# Designing a minibinder against phosphomevalonate dehydratase

The target was phosphomevalonate dehydratase, an enzyme of the archaeal mevalonate pathway, and the sequence used may be only one domain of it. The site was a largely nonpolar surface formed by two helices, with a strand and loops at its rim.

Target sequence: MAGRIIHPGNCKGPILYTEVPLLIYGGIDVSTGIILEEGHPLQGECIQDKILVFPRAKGSTVGSYTLLQVKANHQAPMAIINEHCEPIIATGVIMARIPCIDEIDIKRLKHANQLEIKEGNIMYC

Starting binder, a 91-residue helical minibinder: DDEEIDELLEKAIEQAEEFEKEFDEEEKFARKLLAKLFKNEEELKEIFRQIFRLFKKEDDEESLKIIGKIALVVAVAIRALRKKKKKKKKQ

Structures and outcomes alike came from computation, not from an assay. Each design was made from the template, meaning the best design so far, and compared with it.

## Helices 3 and 4 of the binder

The first mutation was L54E. Binder L54 lay against target R4 and I6 and hydrogen-bonded to R4 through the backbone. Under L54E, the predicted affinity moved downward, and the template was kept. The model could not place this binder with confidence. Glutamate might have paired with the arginine, but a charge beside the nonpolar I6 probably cost more than it offered.

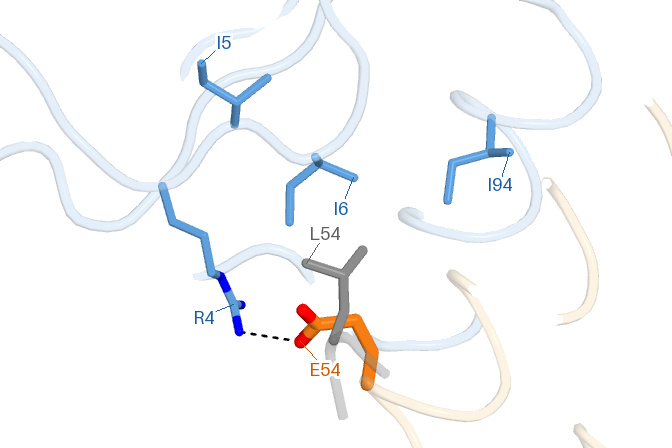
L54E near target R4, I5, I6 and I94, with the old side chain gray, the new one orange and target residues blue. Throughout, dashed lines are the polar contacts of just the one model drawn; the text counts only contacts that most of the models share.

The next design combined I66W and V73I. Binder I66 rested on target I88, while V73 only grazed target Y65. Scored against the target, the variant showed essentially no change in predicted affinity, and neither mutation was kept. The tryptophan reached target T61 and P87 as well as I88, and I73 remained marginal. Touching more surface did not by itself make a better design.

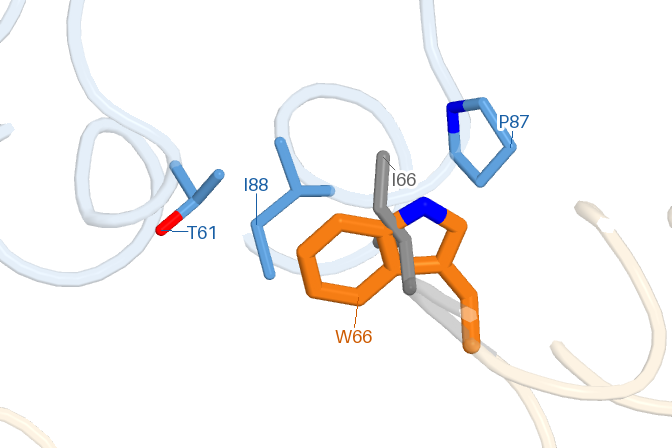
I66W beside target T61, P87 and I88.

I47L altered a binder residue that sat against target I94 and M95. Predicted binding stayed put, and so did the template. Leucine kept both partners, as suits a nonpolar side chain of the same size. Elsewhere, binder L37 picked up target L68 while other packing was lost, and these changes may have offset each other.

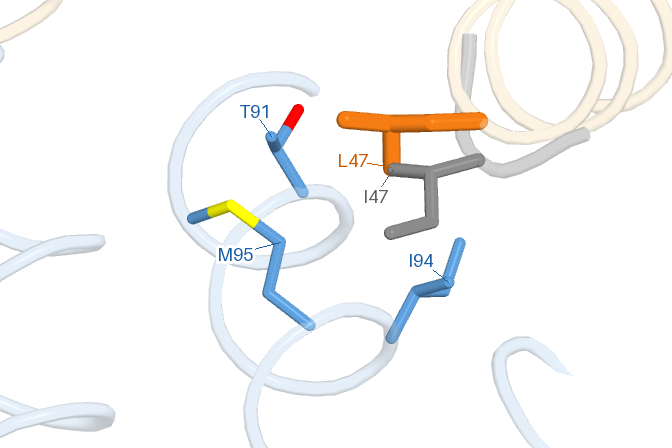
I47L with target T91, I94 and M95.

Q50D and F55N came together. Binder Q50 touched target I94, and F55 covered target C85, E86, P87 and A90. What the pair did was boost predicted binding greatly, and this design became the template. D50 stayed against I94 and added a salt bridge to target R97, while N55 hydrogen-bonded to target T91. The pose shifted, bringing binder E27 onto target Y65 and binder L33 onto target Q69 and A72. The new polar pairings may have favored this seating, but neither mutation could be credited alone.

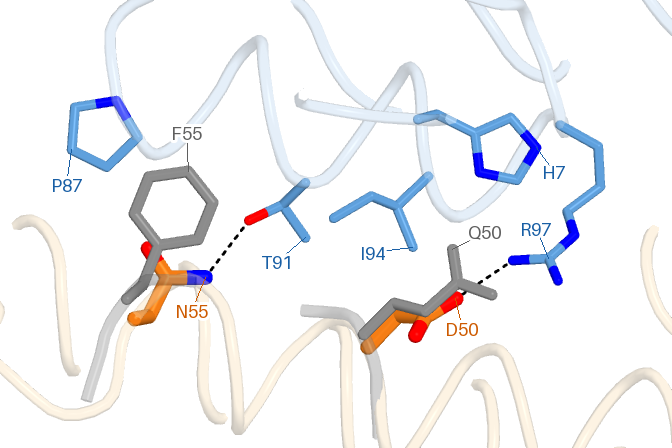
F55N and Q50D near target P87, T91, I94 and R97, with the old binder laid onto the new pose.

## Helix 2 and the flank of helix 3

L33N and L37M both changed helix 2. Binder L33 lay across target L68, Q69 and A72, and L37 also met A72. The predicted effect on target engagement was a steep reduction, and both were dropped. No reliable pose emerged. A short, polar asparagine seemed a poor cover for L68 and A72, although the methionine may have contributed.

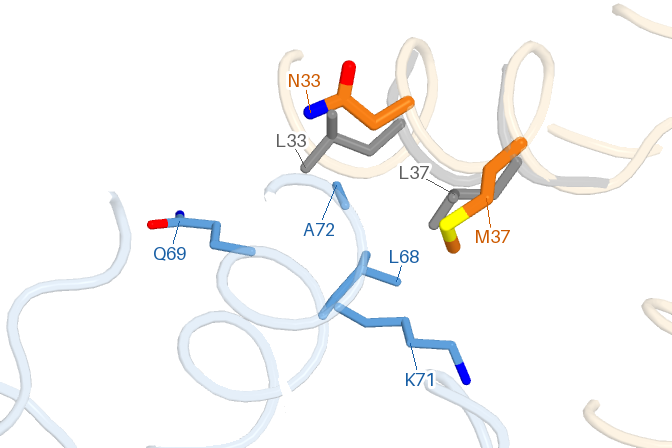
L37M and L33N near target L68, Q69, K71 and A72, with the variant laid onto the earlier design's pose.

Another design paired E46H with L54W. Binder E46 just brushed target R97, and L54 now nestled against target I6, A90 and I94. Against the target, the variant was predicted to perform far worse than the template, and it was set aside. H46 made no lasting contact. W54 kept the leucine's partners, but the pose moved and helix 2 lost packing on target Y65, L68 and A72 while making other contacts. The bulky indole may have displaced the binder, though it was not tested alone.

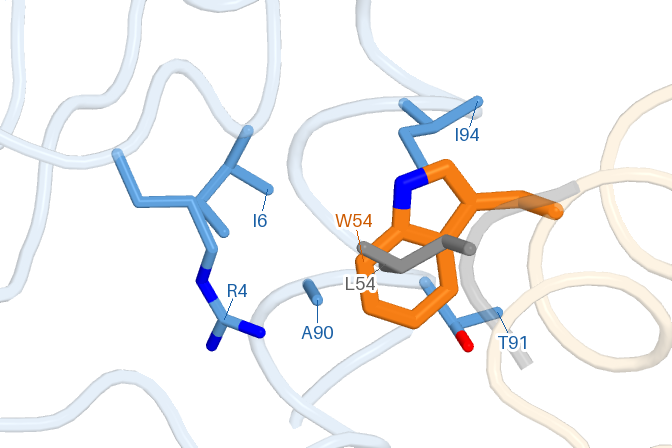
L54W among target R4, I6, A90, T91 and I94.

E26H replaced a binder glutamate that was only just in reach of target Y25 and Y65. Under this mutation, the computed affinity moved sharply downward, and the template stood. The histidine settled against target V62 and Y65, while binder I51 lost its contact with target T91. These modest changes did not explain so large a drop.

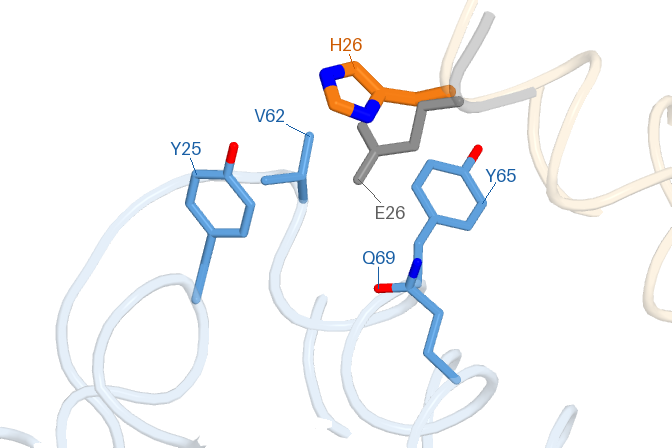
E26H with target Y25, V62, Y65 and Q69.

## Around target T91 and M95

E27Q, I47T and I51V were made at once. Binder E27 leaned on target Y65, I47 on target M95 and R97, and I51 on target T91. The variant showed a large loss in predicted affinity and was not carried forward. Its placement was uncertain. Shrinking two neighboring isoleucines may have left the center underpacked, but the loss could not be assigned to one mutation.

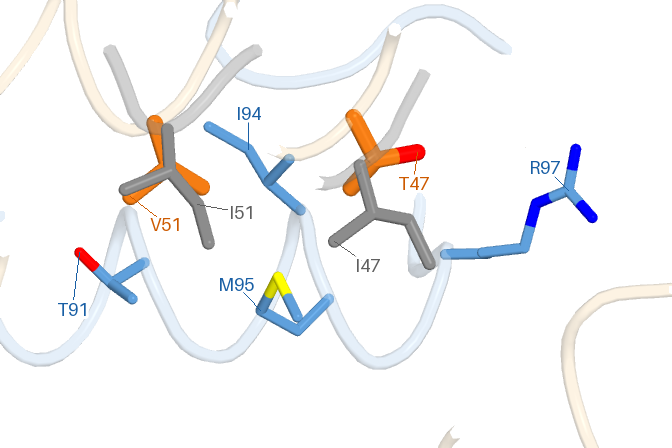
I51V and I47T near target T91, I94, M95 and R97.

I47Q changed only the binder isoleucine lying against target M95 and R97. Predicted binding went down heavily, leaving the template unchanged. The model found no dependable pose. Since leucine had been tolerated here in the starting design, the likely problem was a long, polar side chain beside the methionine.

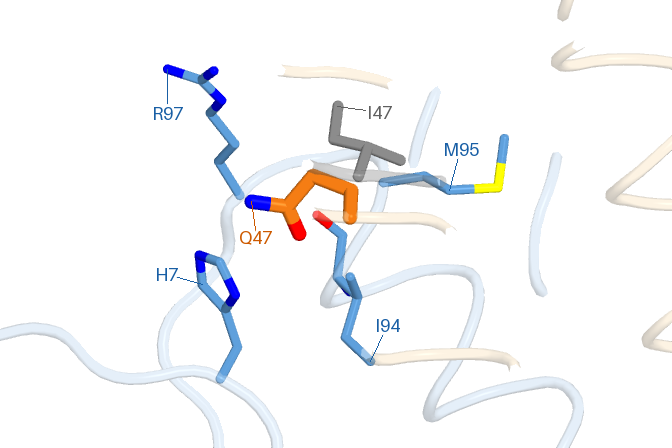
I47Q with target H7, I94, M95 and R97.

The following design carried L33A, I67V and I70Y. Binder L33 spanned target L68, Q69 and A72, I67 met target P87 and I88, and I70 met target Y65, T91 and M95. Together the mutations greatly reduced predicted binding, and none was kept. A33 retained only L68, V67 made just glancing contact with P87 and T91, and Y70 traded Y65 for target S64. Two shortened side chains and one enlarged one probably spoiled the fit, in unknown proportions.

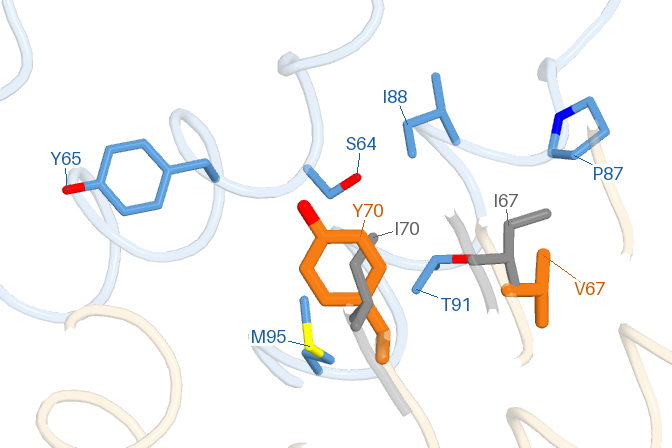
I70Y and I67V near target S64, Y65, P87, I88, T91 and M95.

F29H, F38M and I67L were tried as a group. Binder F29 touched target Q69, the loop residue F38 touched target R97, and I67 sat on target P87 and I88. Modelled engagement fell far below that of the template, which was retained. No trustworthy pose remained to show why. A more polar residue at 29, the loss of the ring at 38 and altered branching at 67 were all possible causes.

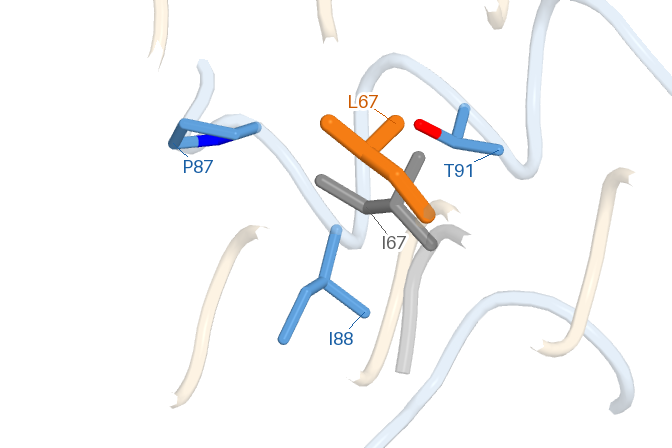
I67L near target P87, I88 and T91, with the variant laid onto the earlier design's pose.

## Helices 2 and 3 and the rim of the site

One design brought together E26H, I47T and L54F. Binder E26 skimmed target Y25 and Y65, I47 contacted target M95 and R97, and L54 contacted target I6, A90 and I94. Against the target, this variant was predicted to perform better than the template, and it took over that role.

H26 packed against target Y25, V62 and Y65, T47 lay against I94, and F54 added target R4 and P87 to the leucine's partners. Binder D50 lost its salt bridge to R97, which instead paired with binder E43 and made a backbone hydrogen bond with binder L37. Phenylalanine may have filled its niche better than leucine without the bulk of tryptophan, but it was never isolated. E26H had lowered predicted binding alone, and I47T had done so with other partners, so their effects apparently depended on context.

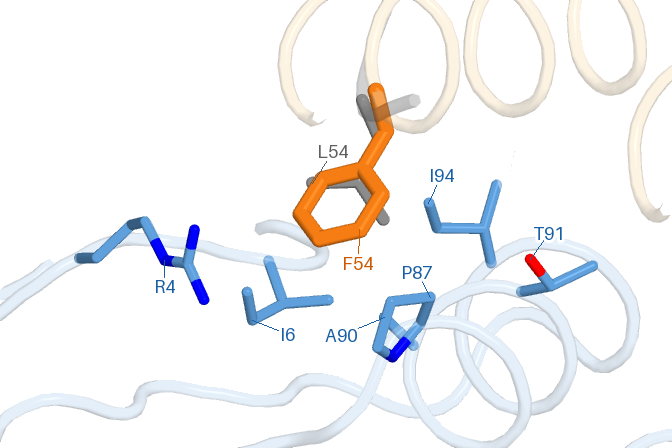
L54F among target R4, I6, P87, A90, T91 and I94.

L33K, K36N and E58M followed. Binder L33 still covered target L68, Q69 and A72, K36 had no stable partner, and E58 formed a salt bridge with target R4. Under these mutations, the predicted affinity moved downward, and they were discarded. K33 kept L68 and A72 but lost Q69, N36 remained unengaged, and M58 only grazed R4 and target P87. Either the lost ion pair or the new charge beside a nonpolar patch could have accounted for the decline.

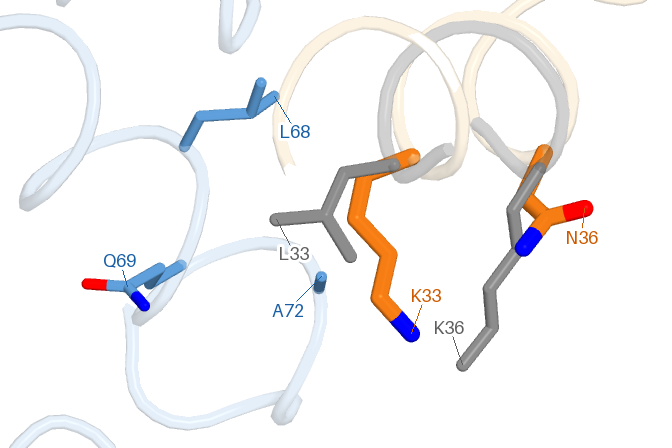
L33K and K36N near target L68, Q69 and A72.

L34K was paired with E43T. Binder L34 packed against target L68 and M95, and E43 held the salt bridge to target R97. The variant suffered a large loss in computed affinity, so the template remained. The complex could not be modelled confidently. Lysine brought a charge to a greasy surface and threonine could not replace the ion pair, so both were plausible culprits.

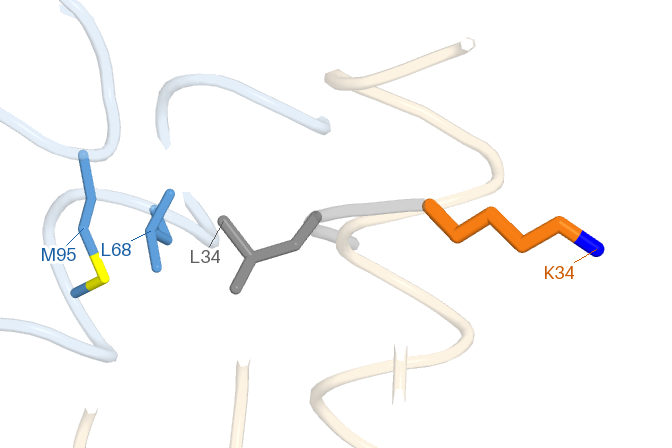
L34K with target L68 and M95.

N55Y exchanged the binder asparagine that hydrogen-bonded to target T91. Predicted binding went down steeply, and the asparagine stayed. No pose was well supported. Together with the earlier gain when phenylalanine was replaced here, this suggested that the position suited a compact hydrogen-bonding side chain better than an aromatic ring.

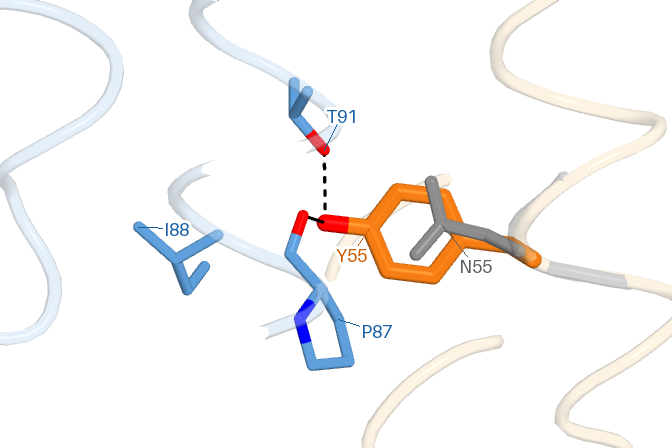
N55Y near target P87, I88 and T91.

Another design combined L34K, E43R and K69R. Binder L34 touched target L68 and M95, E43 paired with target R97, and K69 lightly touched target Y65. The combination cut predicted binding severely and was not adopted. Again the binder had no reliable placement. An arginine facing R97 would be expected to repel it, but both designs with L34K had also lost E43, so the two effects could not be separated.

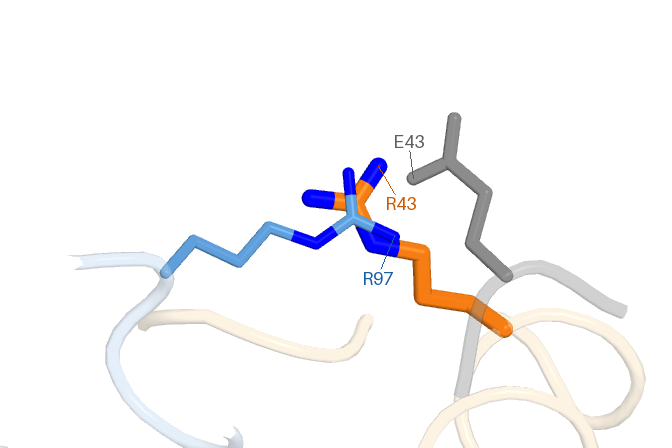
E43R beside target R97.

F29I changed the binder phenylalanine resting on target Q69. The predicted effect on engagement was an improvement, and the design became the template. I29 kept the Q69 contact, and binder H26, about a helical turn away, gained a hydrogen bond to target Y25. The smaller, still nonpolar side chain may have let this end of helix 2 settle more favorably.

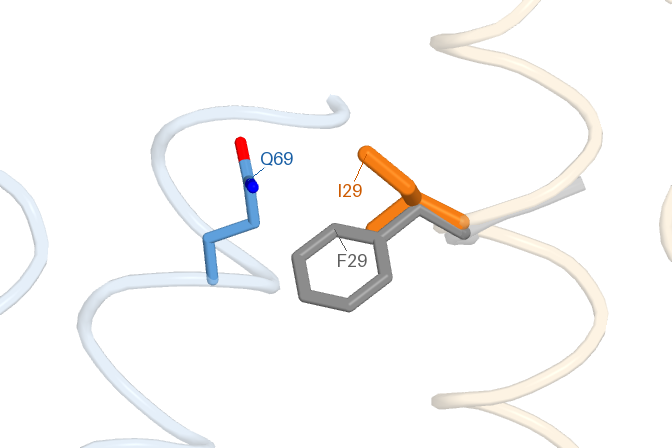
F29I with target Q69.

## What the target wants from a binder

That design was the best overall and was predicted, with a confident interface, to bind far better than the start. It carried E26H, F29I, I47T, Q50D, L54F and F55N.

Final binder: DDEEIDELLEKAIEQAEEFEKEFDEHEKIARKLLAKLFKNEEELKETFRDIFRFNKKEDDEESLKIIGKIALVVAVAIRALRKKKKKKKKQ

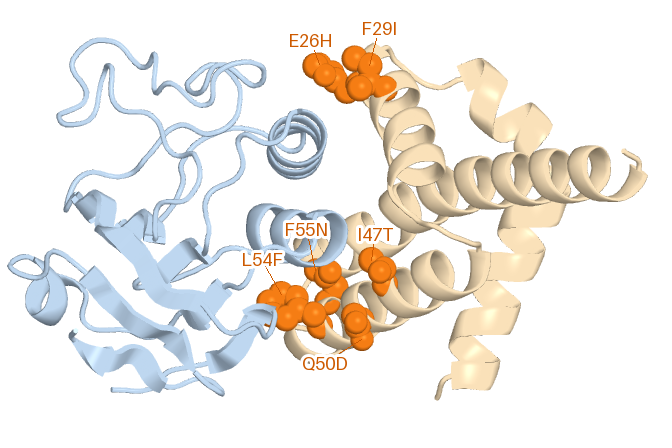
The whole final complex, with the target pale blue, the binder pale orange and side chains that differ from the start as orange spheres.

The predictions favored nonpolar cover for the target's helices. That meant leucines at binder 33, 34 and 37 over target L68, A72 and M95, and isoleucines at binder 51, 66 and 70 around target I88 and T91. Binder 54 suited leucine or phenylalanine against target I6, A90 and I94, and binder 29 suited isoleucine against target Q69.

They also favored well-placed polar partners: asparagine at binder 55 for target T91, and glutamates at binder 43 and 58 for target R97 and R4. Histidine at binder 26, facing target Y25, and threonine at binder 47 were favorable only as part of a combination with F54.

The clearest things to avoid, from single mutations, were glutamate at binder 54, glutamine at 47 and tyrosine at 55. Combined mutations argued less directly against polar or shortened residues at binder 33, lysine at 34, tryptophan at 54, changes to I67, and removal of the acids facing the target's arginines.